Designing a minibinder against the RNA helicase DbpA

How does a protein grip a surface with few large side chains to hold? This site on the ATP-dependent RNA helicase DbpA from Pseudomonadota mixes glycine-rich helices and exposed backbone with scattered charges and hydrophobic groups. The candidate is a helical minibinder of 86 residues. Every structure here is modelled and every effect on binding is predicted from those models, with nothing measured.

Target sequence: MPASLDRDDSFTLEAEMVTIQLDAGRKNKLRPGDILGALTGDAGLDGADIGKIDIFDMSSYVAVSKSALRQAMNYLADGKVKGRAIRARKIR

Starting binder, the current lead at the outset: MSEARRFLRRIMRRLAEREPELYREAQRLERELSDREVVLVLRIREVARQWLALGYSEEEVEEFLEDMEEKHGGVIVELVRVLLKA

The two are predicted to dock like this:
């Protein structure tokens, strides 16, 4: 196991972040890169606006900065991730 | 110096003894990047590390990196590739 997978090897920005839940996960073939690509590409978010991405079997979570939350949610309401419309919602 | 750039240099330094040519390449690439671009480098690296940890092949990760190169440029992604060897 490479040592590079532990926590002291992961970069975390100190910013106020809000988590978005996506109703797709590993079993829907959703990958972390699909989420990052959609948000930093078509949605136009900056890399600094995006935090941790977690993929579970049927759902996924991505942290976004508070200042970018509306931009991300507006994109996800009508846009596509991995070529699919995926339902997204803010988690308090 | 930004916290992101400090973190980047800490990862790069792992290469200094083991892979000095890669370390010098990382230094060259870093000099081309703004602090915002350094954050993006670290985000792409984290996603690639997640894919490898989930058992995706290196070929699948390379497809992701090629997509990132198309969207964000070669300097950013080449630095990610170097860092993945650290």
């Amino acid at each position: 196991m490479p040592a590079s997978l532990d926590r002291d090897d992961s970069f975390t920005l100190e910013a106020e972040m809000v988590t978005i839940q996506l109703d797709a996960g590993r079993k829907n073939k959703l990958r972390p890169g699909d989420i990052l690509g959609a948000l930093t590409g078509d949605a136009g978010l900056d890399g600094a606006d995006i935090g941790k991405i977690d993929i579970f079997d049927m759902s996924s979570y991505v942290a976004v900065s508070k200042s970018a939350l509306r931009q991300a949610m507006n994109y996800l309401a009508d846009g596509k991730v991995k070529g699919r419309a995926i339902r997204a919602r803010k988690i308090r | 110096m930004s916290e992101a750039r400090r973190f980047l240099r800490r990862i790069m330094r792992r290469l200094a003894e083991r892979e000095p040519e890669l370390y010098r390449e990382a230094q060259r690439l870093e000099r081309e990047l703004s602090d915002r671009e350094v954050v993006l480098v670290l985000r792409i690296r984290e996603v690639a590390r997640q894919w490898l940890a989930l058992g995706y092949s290196e070929e699948e990760v390379e497809e992701f990196l090629e997509d990132m190169e198309e969207k964000h440029g070669g300097v950013i992604v080449e630095l990610v590739r170097v860092l993945l060897k650290a």

1. The mutation V47L enlarges a valine in binder helix 3 that rests against target P32 and L36. Does it sacrifice predicted binding strength? Result: Yes, predicted strength falls, and V47 stays. The variant cannot be placed reliably on the target, so its contacts are unknown. Leucine may be too long for the space that valine occupies.

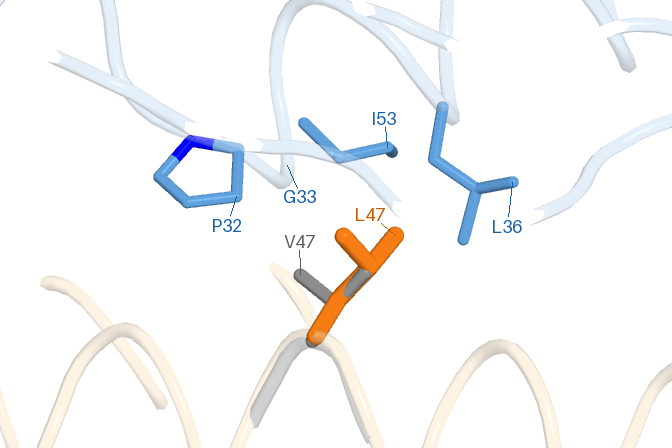
V47L laid onto the earlier design's pose near target P32, G33, L36 and I53, with the old side chain gray, the new one orange and target residues blue. Here and below, any dashes link polar atoms that lie close in one sampled model; the text follows the consensus of the predictions, so the two can differ.

2. This variant combines V47I, at the same position beside target P32 and L36, with F64L in binder helix 4, where phenylalanine covers target G33 and L36. Is it predicted to be better, worse or tied? Result: Far worse, and neither mutation is kept. No dependable binding arrangement emerges. Reshaping two side chains that share target L36 may spoil their joint fit, but their effects cannot be separated.

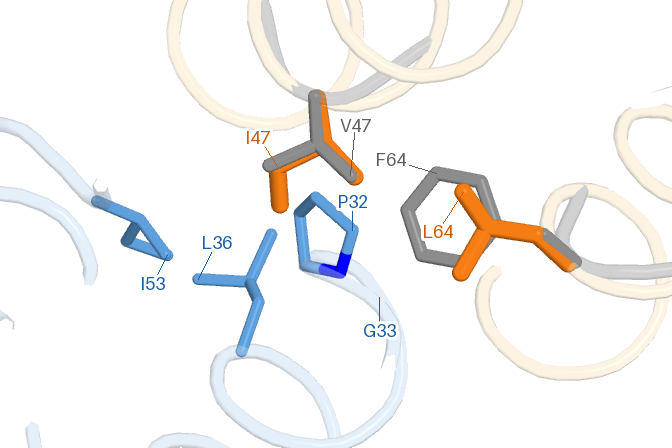
V47I and F64L laid onto the earlier design's pose, with target P32, G33, L36 and I53.

3. L40F puts an aromatic ring in binder helix 3, replacing a leucine that touches target G47. What is its impact on predicted binding strength? Result: Predicted strength rises greatly, and this variant becomes the current lead. Binder F40 spans target L36, T40 and G47, while binder R36 gains contact with target A48 and a salt bridge to D49. Binder E46 trades its hydrogen bond with target S10 for one to the F11 backbone. In this version of the binder, the broader side chain probably helps seat the helix.

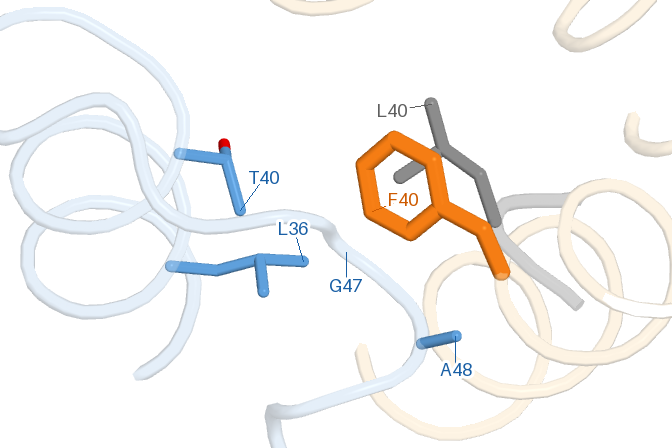
L40F with target L36, T40, G47 and A48.

4. R36Q removes a positive charge from binder helix 3, where arginine forms salt bridges with target D46 and D49 and lies against A48. Does the mutation cost predicted affinity? Result: Yes, a great deal, so R36 stays. Glutamine still meets target A48, but the salt bridges vanish, as does one between binder E60 and target R31. A neutral amide is probably a poor partner for this acidic patch.

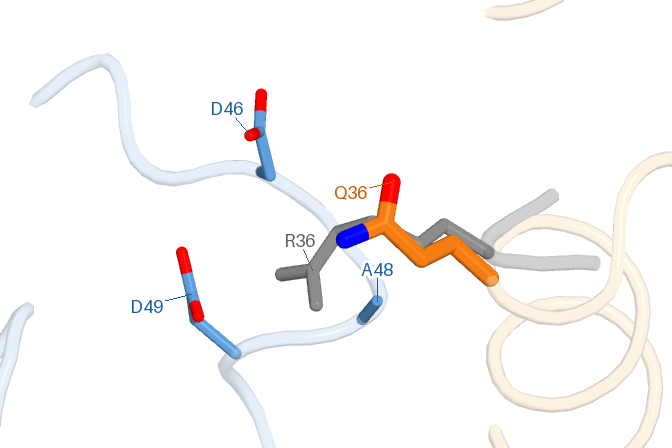
R36Q with target D46, A48 and D49.

5. F40Y adds a hydroxyl to the binder ring that covers target L36, T40 and G47, while I44L alters a helix 3 residue that only grazes target L36. Which tag fits the prediction: better, worse or tie? Result: Worse by a wide margin, and both mutations are dropped. The model finds no trustworthy placement. Burying a hydroxyl without a partner could be costly, though the altered branching at binder position 44 could equally be responsible.

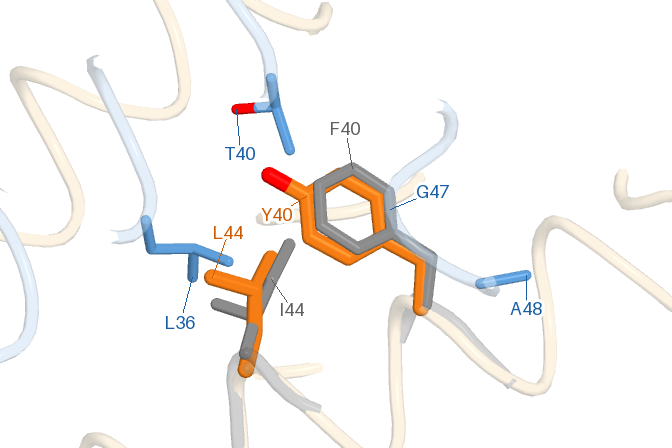
F40Y and I44L with target L36, T40, G47 and A48.

6. R36N puts a short amide in place of the binder arginine that pairs with target D46 and D49 and touches A48. How does predicted binding strength respond? Result: It drops sharply, and the current lead stands. The bound geometry is too uncertain to read. Asparagine, like glutamine, lacks arginine's charge and reach, which suggests that one or both matter here.

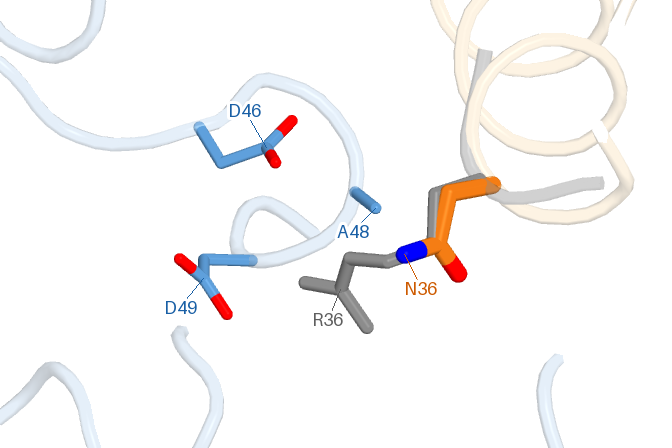
R36N with target D46, A48 and D49.

7. Y56T shrinks a tyrosine in the binder loop after helix 3, where it leans on target R31. Is predicted binding strength sacrificed? Result: Yes, and Y56 is retained. Threonine only brushes target R31, and binder Q50 loses contact with target P32, although binder R45 gains a salt bridge to target D9. An aromatic ring likely gives the long arginine side chain a resting surface that threonine cannot supply.

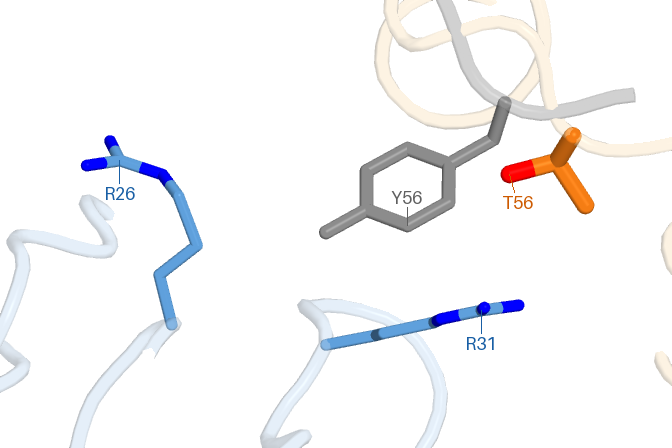
Y56T with target R26 and R31.

8. R43N shortens an arginine in binder helix 3 that lies along target L36 and G51 and hydrogen-bonds to the backbone of I50 and G51. Is the predicted outcome better, worse or a tie? Result: Much worse, so R43 stays. Asparagine bonds to the target backbone at G47 and I50 but loses the packing against L36 and G51. Backbone hydrogen bonds alone seem insufficient without arginine's long stem or its charge.

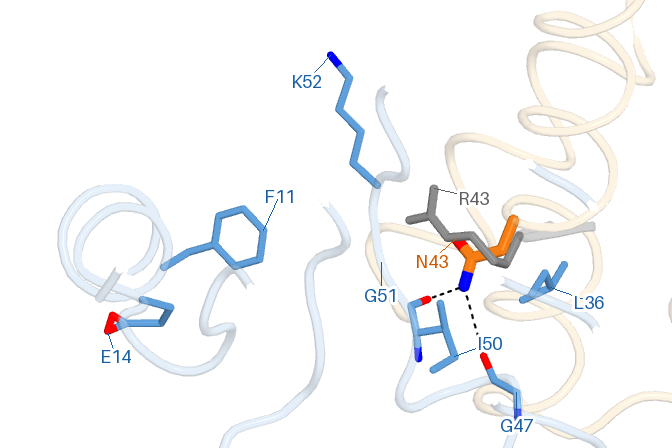
R43N with nearby target residues, including L36, G47, I50 and G51.

9. R10H replaces an arginine in binder helix 1 that donates a hydrogen bond to the backbone of target D8. What happens to predicted binding strength? Result: It is essentially unaffected, and the current lead keeps R10. Histidine makes no lasting contact with the target. The original bond probably adds little, as is common where water competes for the same groups.

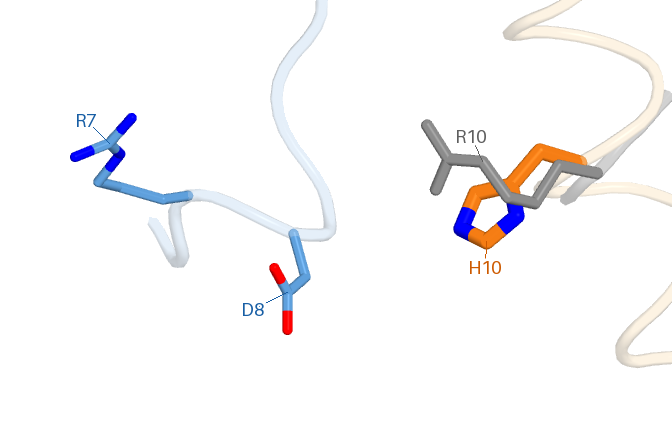
R10H with target R7 and D8.

10. F40L and F64L exchange two binder rings for leucines. The first ring contacts target L36, T40 and G47, and the second target G33 and L36. Does the pair give up predicted binding strength? Result: Yes, heavily, and both phenylalanines remain. No reliable complex is obtained. Thinning the cover around target L36 may be the cause, but this variant cannot apportion the loss between its mutations.

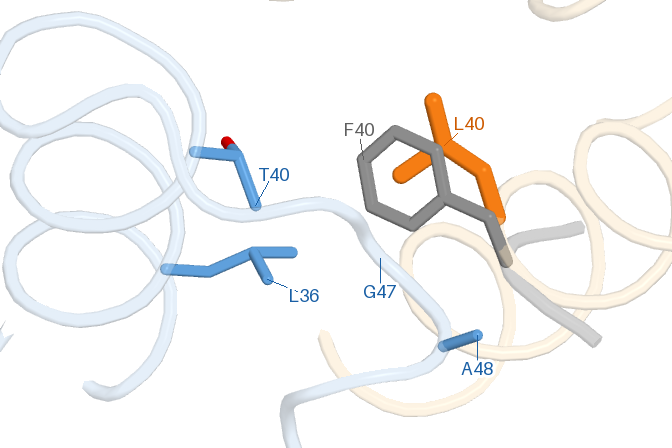
F40L with target L36, T40, G47 and A48.

11. E46D and L52V shorten two side chains in binder helix 3. Binder E46 touches target S10 and bonds to the F11 backbone, whereas binder L52 has no consistent target contact. Which label does the prediction earn: better, worse or tie? Result: Better, and both mutations enter the current lead. Binder D46 keeps the glutamate's contacts, V52 has no regular partner at this stage, and binder R45 gains a salt bridge to target D9. The shorter acid may hold the target loop more snugly, but neither mutation is tested alone.

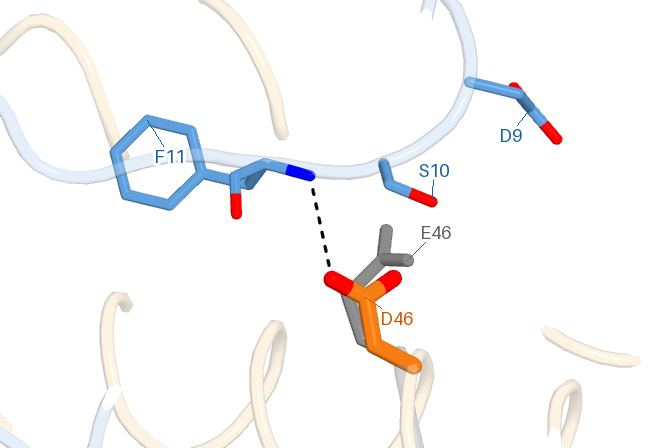
E46D with target D9, S10 and F11.

12. F64I substitutes a branched aliphatic side chain for the binder ring lying over target G33 and L36. What is the effect on predicted affinity? Result: It decreases greatly, so F64 stays. Isoleucine makes no sustained target contact. Binder R43, Q50 and Y56 also lose their packing against target L36, P32 and R31 respectively, although binder E63 gains a salt bridge to target R31. The flat ring probably reaches a glycine surface that isoleucine cannot, steadying its neighbours too.

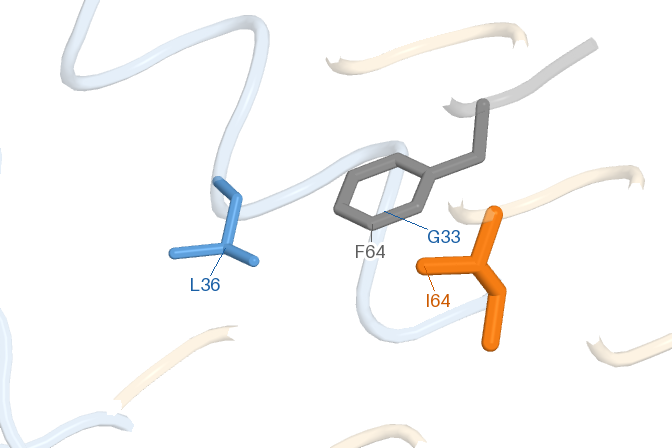
F64I with target G33 and L36.

13. E3A and F7Y both alter binder helix 1, where E3 skims target F11 and F7 sits against target D9, S10 and F11. Do they sacrifice predicted binding strength? Result: No, it is roughly preserved, though neither mutation is adopted. Neither new residue holds a persistent contact, and binder R49 loses hydrogen bonds to target S10 and the D9 backbone. The contacts do not explain why these losses cost so little.

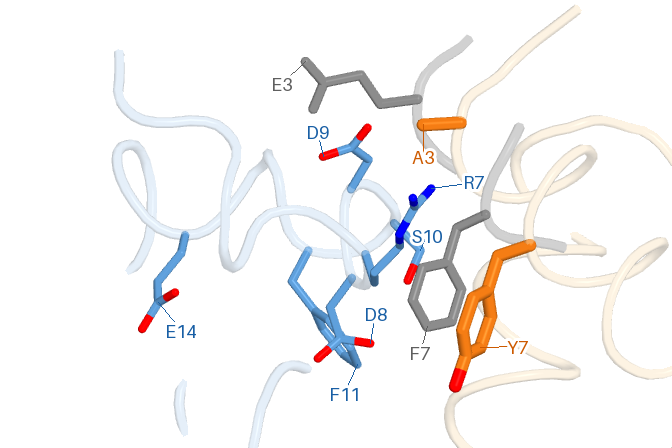
F7Y and E3A with nearby target residues, including D9, S10 and F11.

14. F7H changes that same binder ring beside target D9, S10 and F11, while W51E replaces a helix 3 tryptophan resting on target R31 and G33. Is the variant predicted to be better, worse or tied? Result: Far better, and it becomes the current lead. Binder E51 lies against target R31 and P32, forms a salt bridge with R31 and accepts a hydrogen bond from the G33 backbone. Binder H7 bonds to the target D9 backbone and touches F11. Binder E3, R14 and R49 gain contacts with target F11, R7 and P2 respectively, while binder R45 and R49 lose some with target D9. Matching an acid to an arginine and a backbone amide plausibly helps, but the credit belongs to the pair of mutations.

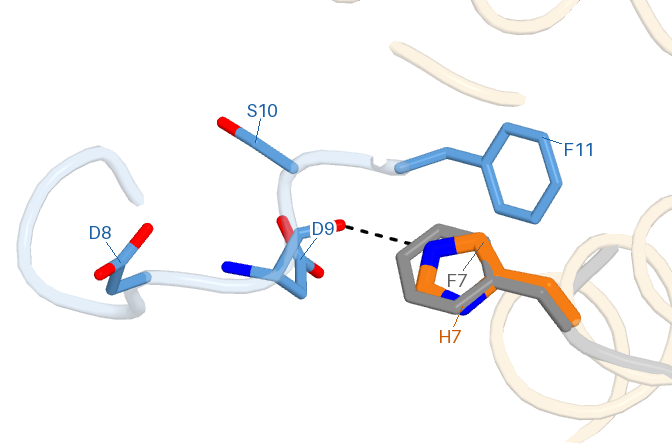
F7H with target D8, D9, S10 and F11.

15. F40L, now alone, restores the starting leucine where the binder ring meets target L36, T40 and G47. What is its impact on predicted binding strength? Result: There is little change, and the current lead keeps F40. Leucine only grazes target T40 and G47. Binder R36 loses target A48 and D49, and binder R43 its packing on target G51. However, binder V39, E63 and K71 gain contacts with target F11, R31 and G37 respectively. These may compensate, and the mutations adopted since variant 3 seem to make the ring less necessary.

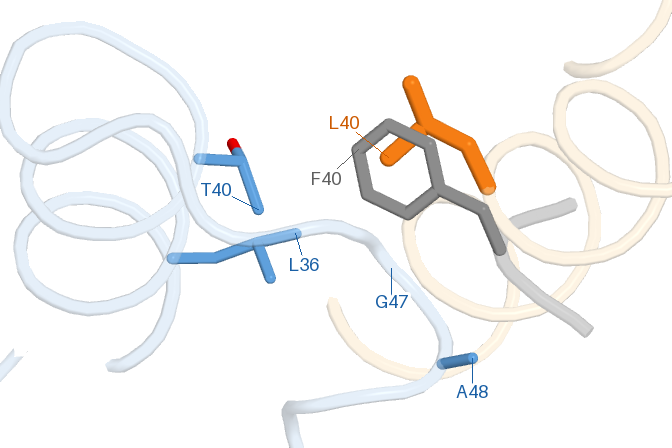
F40L with target L36, T40, G47 and A48.

16. L54W enlarges a leucine near the end of binder helix 3 that touches target P32. Does it cost predicted binding strength? Result: Yes, the loss is large, and L54 stays. The variant has no well-defined position on the target. The bulky indole may not fit beside the rigid proline, though there are no contacts to confirm this.

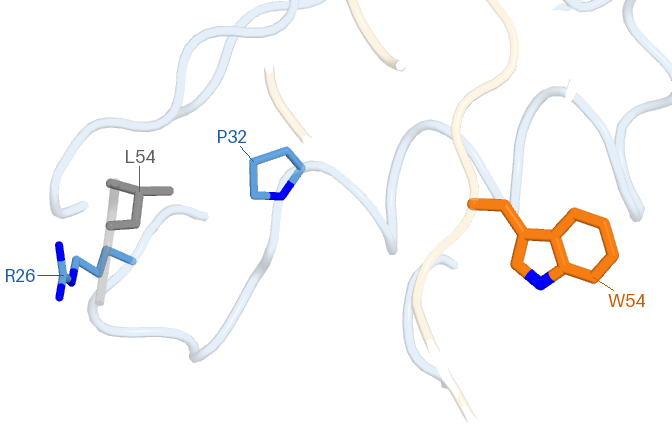
L54W laid onto the earlier design's pose, with target R26 and P32.

17. R36V and A53I put branched hydrophobic residues in binder helix 3. The arginine pairs with target D46 and D49 and touches A48, while the alanine lightly meets target L5. Which tag suits the prediction: better, worse or tie? Result: Far worse, and neither mutation is kept. No credible bound arrangement emerges. Losing the salt bridges would fit variants 4 and 6, although A53I may contribute as well.

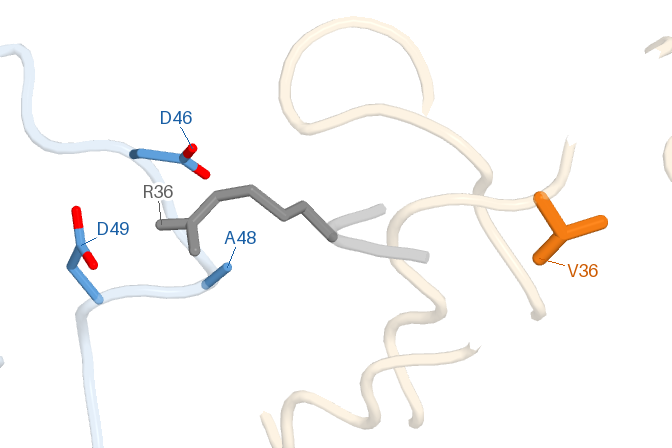
R36V laid onto the earlier design's pose, with target D46, A48 and D49.

The best design overall is variant 14, which carries F7H, L40F, E46D, W51E and L52V. Its interface is modelled with confidence, and it is predicted to bind far better than the starting binder.

Final sequence: MSEARRHLRRIMRRLAEREPELYREAQRLERELSDREVVFVLRIRDVARQEVALGYSEEEVEEFLEDMEEKHGGVIVELVRVLLKA

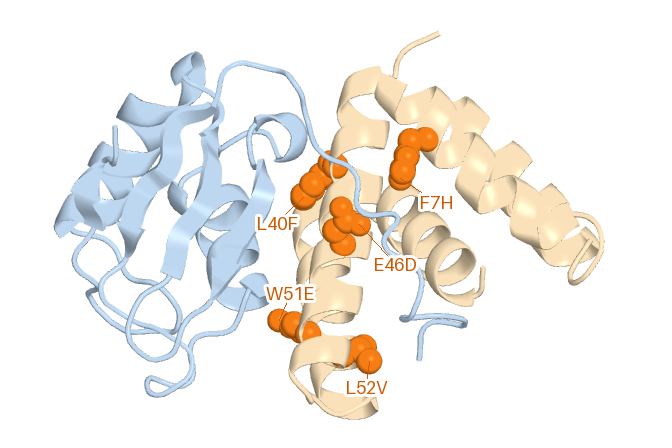
The whole final complex, with the target pale blue, the binder pale orange and the side chains that differ from the start as orange spheres.

The predictions favor a binder whose helix 3 matches the target's charges and exposed backbone. They favor arginine at binder position 36, facing target D46 and D49, and at position 43, lying along target L36 and bonding to the I50 and G51 backbone. Glutamate at binder position 51, facing target R31 and G33, is favored together with histidine at 7. Binder D46 and V52 are likewise supported only as a pair. In the final model both meet the target's N-terminal loop, the aspartate at S10 and F11 and the valine at M1, P2 and L5.

Around target R31, P32, G33 and L36, the predictions favor closely fitted shapes on the binder: a compact valine at 47, leucine at 54, tyrosine at 56 and phenylalanine at 64. Phenylalanine at binder position 40 helps greatly in the starting design, though leucine does about as well in the final one, and helix 1 tolerates some lost contacts. The changes to avoid, by these predictions, are replacing binder R36 or R43 with shorter neutral residues, removing the rings at 56 and 64, and adding bulk at 47 or 54.